The starting design is a 68-residue helical minibinder set against a putative toxin from Actinomycetes. The target sequence may be just one domain of that protein.

Target: MTKPRIPDEIDHLSGVVGEVKNVGYQHLSTQIKDSMAYADHLGYEFSLYVRPNGGTRLSGPLTDLVVAGRINLVELAK

Starting binder: SSEDGAVFSTEQTQVMVEIVKEVKKELDSGKSIDELIDEQLKKFEEDNPWIKRVPGRMKRILRKAFQQ

In the binder's opening loop, V7 rests against target R57. Along helix 1, T10 touches target L73 and hydrogen-bonds to target E75, T13 and V17 meet target V66, and M16 meets target V67. From helix 4, I61 and A65 also reach target V67, while K64 forms a salt bridge with target D64.

All structures and binding effects here are computed, not measured, and reflect how a structure prediction model judges the interface. Each mutant edits the binder and is compared with the baseline, the best design so far.

## Mutant 1: T10H, E11H, L62M

Binder T10 contacts target L73 and E75, E11 sits near the like charge of that same glutamate, and L62 grazes target V67. Taken together, these edits are predicted to worsen binding.

The mutant has no reliable pose, so its contacts cannot be read. Removing a charge repulsion ought to help, but histidine may fit poorly where the smaller threonine sat. The baseline stays.

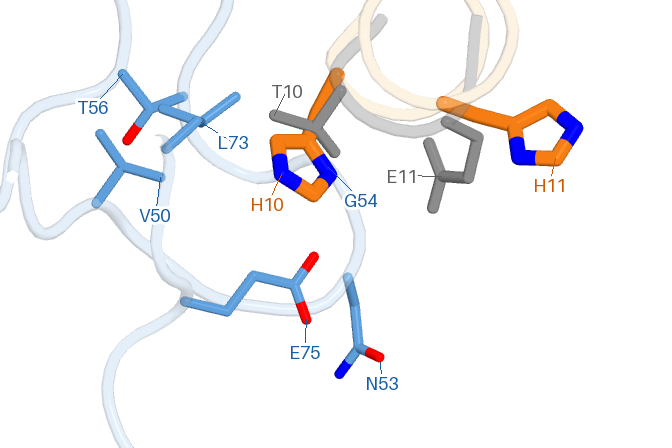
T10H and E11H near target T56, L73 and E75, with old side chains in gray, new ones in orange and target residues in blue. Only one of the repeated predictions is pictured each time, with dashes for its possible hydrogen bonds; the text follows the consensus of the predictions, so the two can differ.

## Mutant 2: T10E, Q14W

Glutamate replaces the threonine bonded to target E75, and tryptophan replaces Q14, which only brushes target L73. The binder is now predicted to bind far less readily.

No dependable pose emerges. A negative charge beside target E75 is a plausible culprit, though the bulky tryptophan could also interfere. Neither edit is kept.

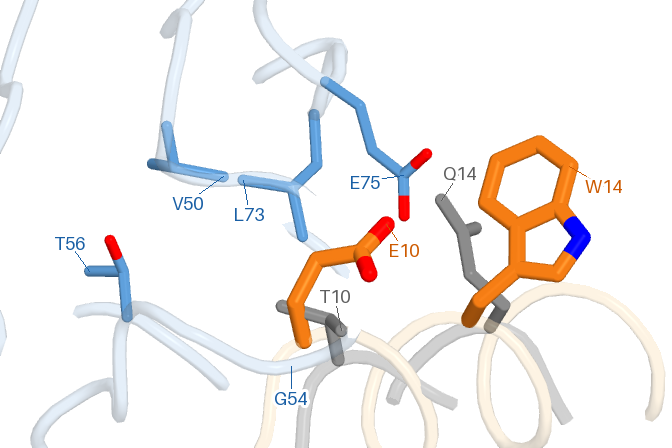
T10E and Q14W beside target V50, L73 and E75.

## Mutant 3: F8Y, A65L

Binder F8, in the loop, has no stable contact, while A65 lies against target V67 and A68. Predicted binding moves in neither direction to speak of, and the baseline stays.

Y8 makes a backbone hydrogen bond with target L58 and touches target G60 and T63, and binder V7 and T13 gain contacts too. However, L65 touches only target A68, and the salt bridge to target D64 disappears. Gains around the loop may be cancelling losses on helix 4.

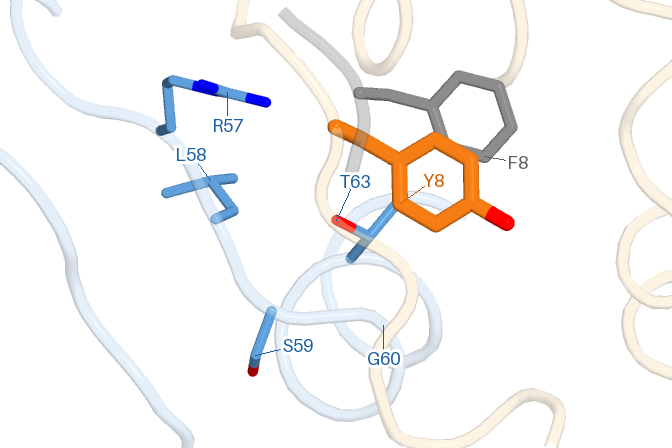
F8Y alongside target L58, G60 and T63.

## Mutant 4: A6W, V7P, S9D

Of these loop residues, only V7 has a consistent partner, target R57. With the three edits, predicted binding weakens, and they are dropped.

The binder cannot be placed with confidence. Proline restricts the backbone and lacks an amide hydrogen, which might keep the loop from lying along the target, but its effect cannot be separated from those of its neighbors.

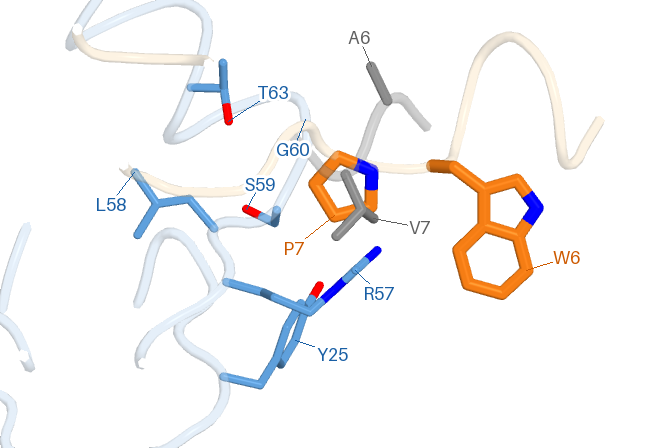
V7P and A6W near target Y25, R57 and G60.

## Mutant 5: A65Y

This edit puts a large aromatic ring in place of the alanine nestled against target V67 and A68. Should it be made, recognition of the target is expected to deteriorate sharply.

There is no trustworthy pose to inspect. Helix 4 probably passes too close to the target here to accommodate tyrosine, and the baseline keeps its alanine.

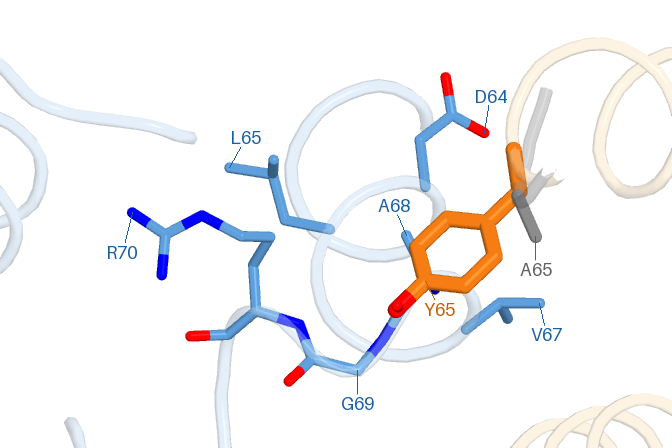
A65Y laid onto the baseline's pose, near target D64, V67 and A68.

## Mutant 6: T13V, V20A

Both positions are on helix 1, where T13 touches target V66 and V20 skims target V67. The predicted consequence is that binding improves, making this the new baseline.

V13 reaches target L58, T63 and L73 as well as V66. The loop also engages: V7 adds target Y25, and F8 touches target T63 and forms a backbone hydrogen bond with target L58. Valine is shaped like threonine but has a methyl in place of the hydroxyl, which likely suits this largely nonpolar patch. A20 remains marginal to the interface, though a contribution from it cannot be excluded.

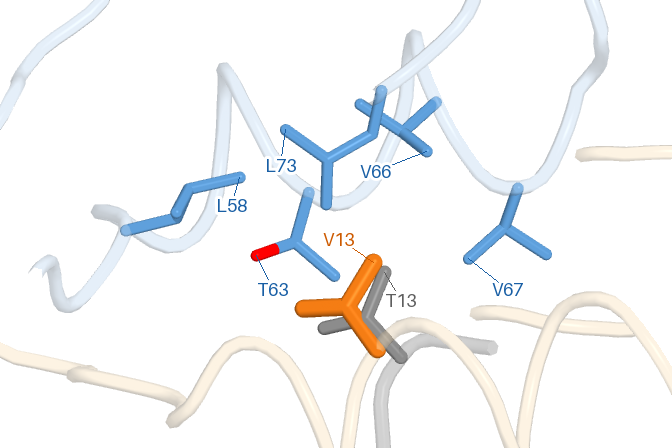
T13V among target L58, T63, V66 and L73.

## Mutant 7: D4N, V7I

In the loop, D4 has a glancing contact with target P61, and V7 leans on target Y25 and R57. So edited, the binder is predicted to bind much less readily, and the baseline stands.

N4 has no lasting contact, while I7 keeps valine's partners. The contacts do not explain so large a drop, which could stem from either the added bulk or the lost charge.

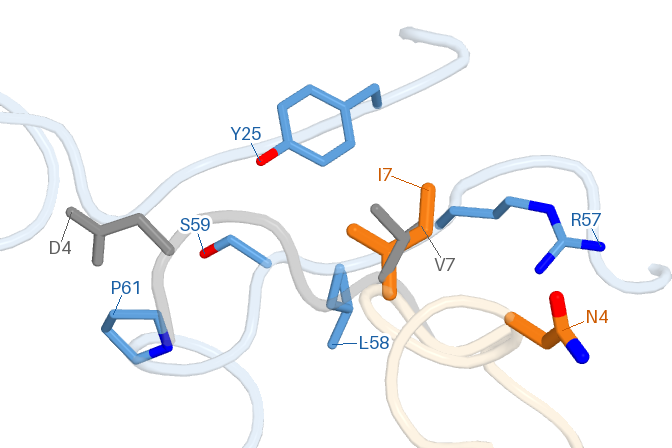
V7I and D4N with target Y25, R57 and P61.

## Mutant 8: A6L, M16V, V17L

In the baseline, A6 shares a backbone hydrogen bond with target G60, M16 covers target T63 and V67, and V17 meets target V66. Predicted binding heads steeply downward, so the edits are discarded.

No convincing pose is found. Valine may lack methionine's reach, and leucine may crowd position 17. Keeping a surface hydrophobic does not guarantee keeping its fit.

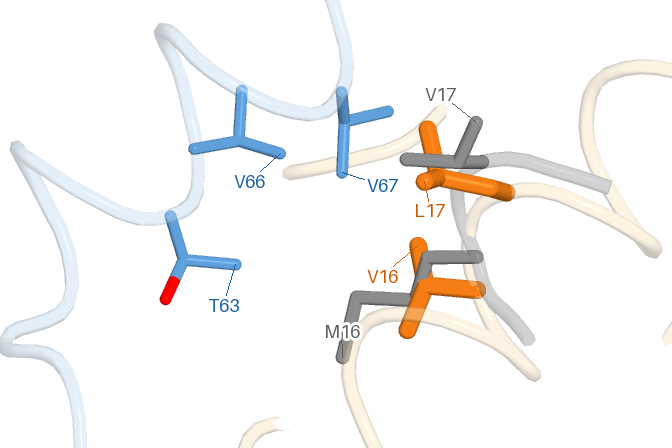
V17L and M16V facing target T63, V66 and V67.

## Mutant 9: A6E, V13K, V17I

Binder A6 bonds to the backbone of target G60, V13 sits among target L58, T63, V66 and L73, and V17 touches target V66. With these edits, predicted binding weakens greatly.

The pose is too uncertain to interpret. Burying lysine's charge in the nonpolar patch is the likeliest cost, although the other edits may add to it. None is carried forward.

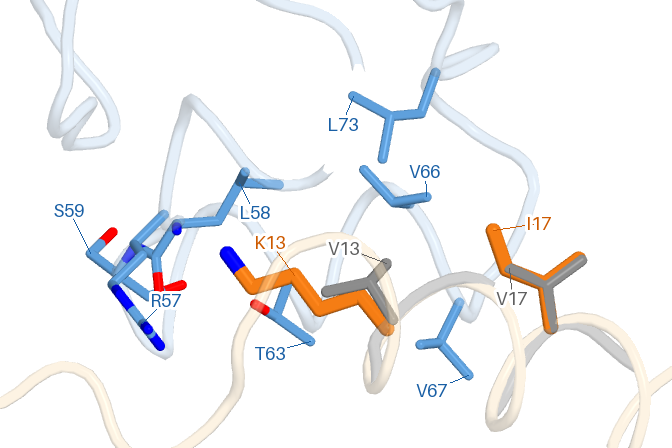
V13K and V17I laid onto the baseline's pose, near target L58, V66 and L73.

## Mutant 10: F8Y

The tyrosine edit returns alone, in a baseline where F8 already touches target T63 and bonds to the backbone of target L58. Recognition of the target is expected to improve, and Y8 joins the baseline.

Tyrosine preserves those contacts and adds target G60. Glycine has no side chain, so the slightly longer residue may settle closely against the start of the target's helix. In hindsight, A65L may have masked this benefit in mutant 3, though the baseline was different then.

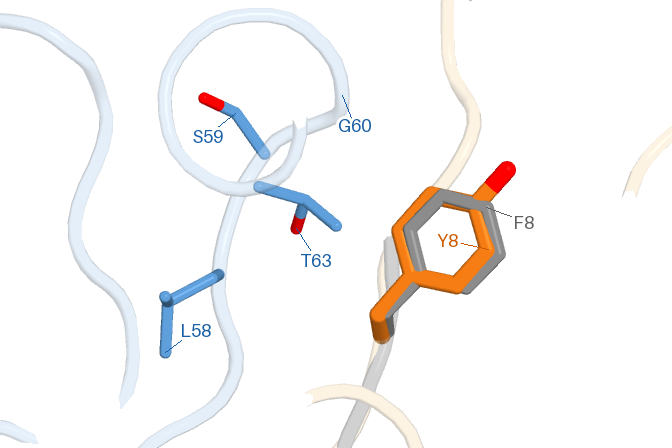
F8Y next to target L58, S59, G60 and T63.

## Mutant 11: E3N

E3 lies near the binder's N-terminus and has no regular partner on the target. When it becomes asparagine, predicted binding holds at about the same level.

N3 touches target P61, but a contact from a presumably mobile chain end seems to be worth little. The baseline is unchanged.

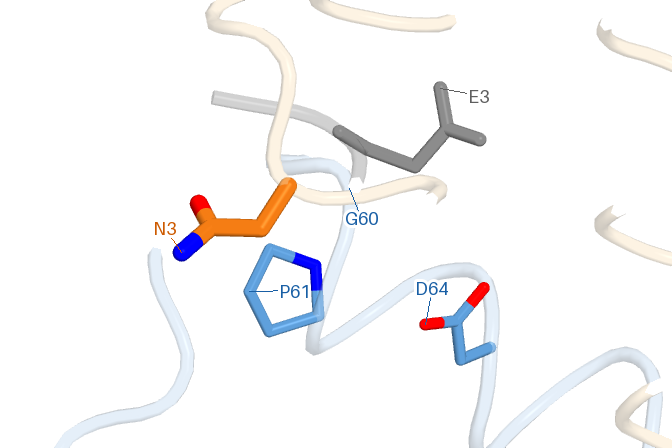
E3N near target G60, P61 and D64.

## Mutant 12: E3N, T10V, R53D

Binder T10 touches target L73 and hydrogen-bonds to target E75, while neither E3 nor helix 3's R53 engages the target consistently. The binder is now predicted to bind more readily, and all three edits enter the baseline.

V10 gives up the hydrogen bond but sits against target L73 and E75, and binder I61 gains target T63. N3 and D53 make no stable contacts. Since E3N alone changed little, a compact nonpolar residue at position 10 is an appealing explanation, but the charge reversal at 53 could matter too.

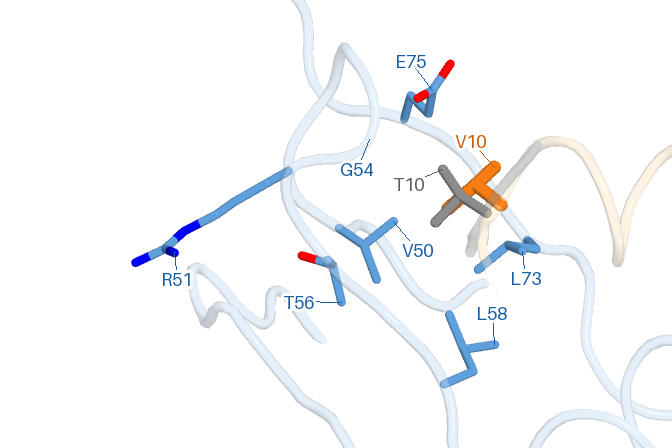
T10V with target V50, T56, L73 and E75.

## Mutant 13: I61T

On helix 4, I61 lies across target T63 and V67, and this edit makes it smaller and more polar. The direction of predicted binding is sharply downward, so isoleucine stays.

T61 keeps target V67 and hydrogen-bonds to target D64, but loses target T63. Elsewhere, despite some new contacts, Y8 loses target G60 and A65 loses target A68. The new hydrogen bond apparently cannot replace isoleucine's nonpolar packing.

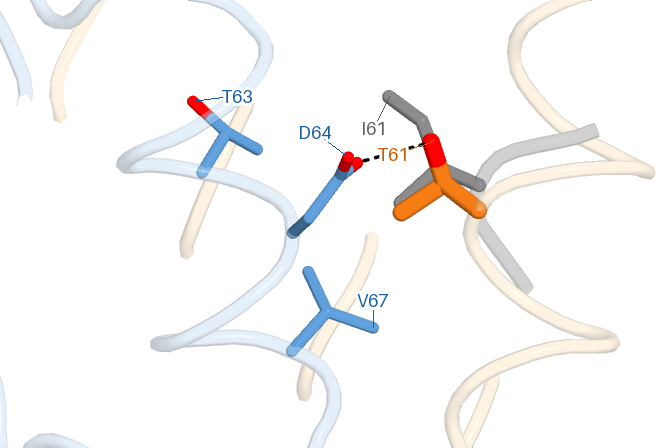
I61T beside target T63, D64 and V67.

## Mutant 14: E46V, I61T

The isoleucine on target T63 and V67 again becomes threonine, alongside an edit to helix 2's E46, which has no persistent contact. With this pair, predicted binding weakens, and neither is kept.

T61 touches only target V67, and V46 finds no partner. The drop is milder than with I61T alone, for reasons the contacts leave unclear, but reduced packing at position 61 remains the likely cause.

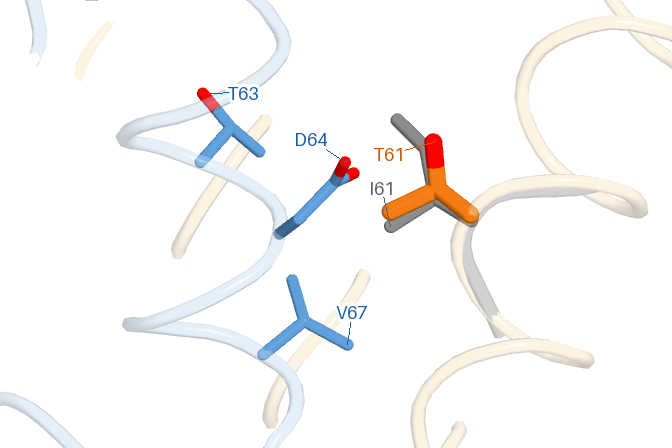
I61T facing target T63, D64 and V67.

## Mutant 15: Q14N, I61T

In the current baseline, Q14 hydrogen-bonds to the backbone of target L73, while I61 spans target T63 and V67. Should both be shortened, recognition is expected to deteriorate.

N14 hardly reaches target L73, probably being too short for the bond, and T61 again loses target T63. Because I61T is already costly alone, the effect of Q14N is uncertain. The baseline stays.

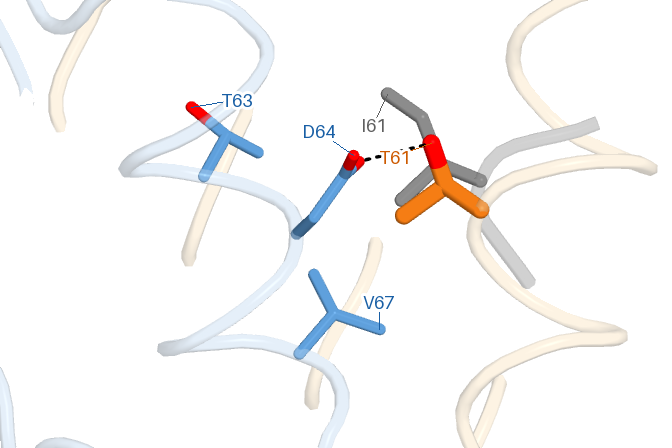
I61T with target T63, D64 and V67.

## Mutant 16: E35Q

This edit neutralizes a helix 2 glutamate that has no sustained contact with the target. The computed result is that binding holds, more or less.

Q35 makes no stable contact either, suggesting that this charge matters little to the interface. The edit is not adopted.

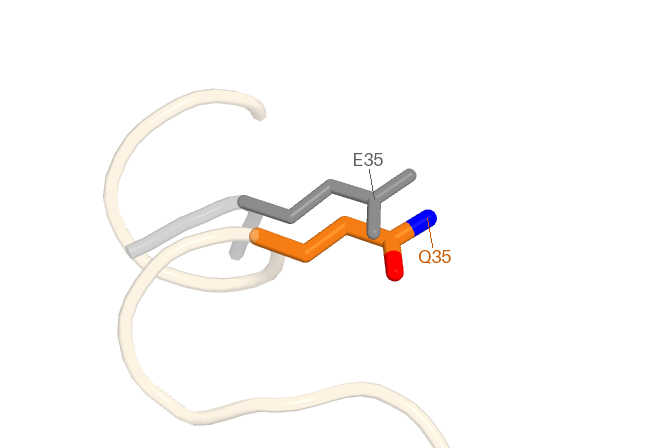
E35Q, with no target residue close enough to be drawn.

## Mutant 17: E18Q, R57V, I61T

Binder E18 on helix 1 and binder R57 on helix 4 lack regular partners, whereas I61 contacts target T63 and V67. Carrying these edits, the binder is predicted to bind far less readily, and the baseline stands.

Q18 and V57 remain unengaged, and T61 retains only target V67. Every mutant containing I61T loses the contact with target T63 and fares worse, which points to the isoleucine's packing as the common cause.

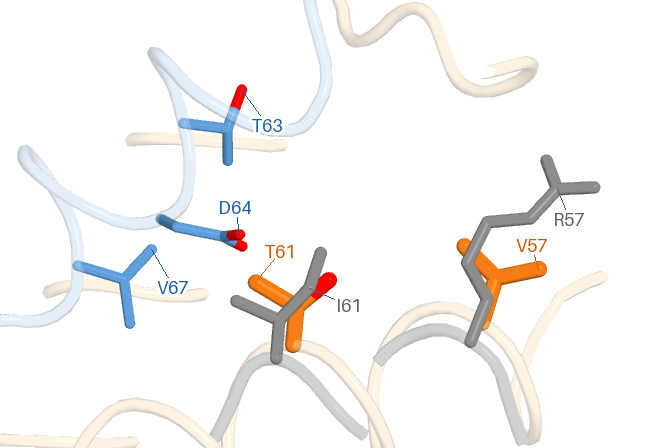
Binder edits I61T and R57V, shown with target T63, D64 and V67.

## What this target wants

The best design is mutant 12, which carries T13V, V20A, F8Y, E3N, T10V and R53D. Its modelled interface is confident, and its predicted binding is far better than that of the starting design.

Final binder: SSNDGAVYSVEQVQVMVEIAKEVKKELDSGKSIDELIDEQLKKFEEDNPWIKDVPGRMKRILRKAFQQ

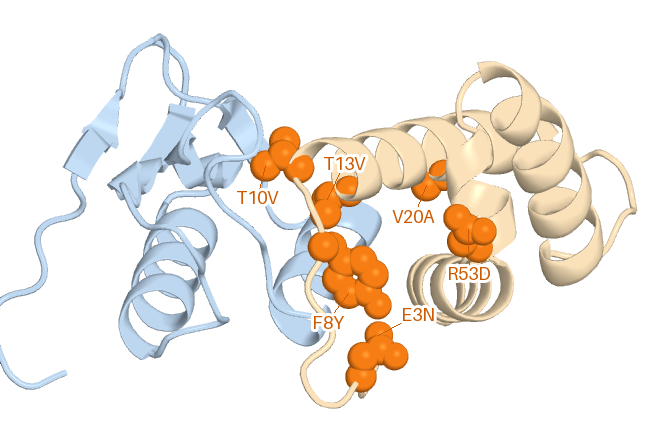
The whole final complex, with the target in pale blue, the binder in pale orange and side chains that differ from the start as orange spheres.

The predictions favor close nonpolar packing over target T63, V66, V67 and L73. On helix 1, that means valines at binder positions 10 and 13, though each arrived with other edits, supported by M16 and V17. On helix 4, they favor isoleucine at 61 and a small residue such as alanine at 65.

In the loop, they favor valine at 7 against target Y25 and R57, and tyrosine at 8 against target G60 and T63, with its backbone bonded to target L58. Polar contacts complete the modelled interface, with binder Q14 reaching the backbone of target L73 and binder K64 pairing with target D64.

The clearest things to avoid are threonine at binder position 61 and tyrosine at 65, each predicted to be very costly alone. Combined edits also warn, less firmly, against glutamate or histidine at 10, lysine at 13, and reshaping 7, 16 or 17. Above all, the predictions favor side chains that match the space available, since a hydrophobic swap or an extra hydrogen bond is not enough by itself.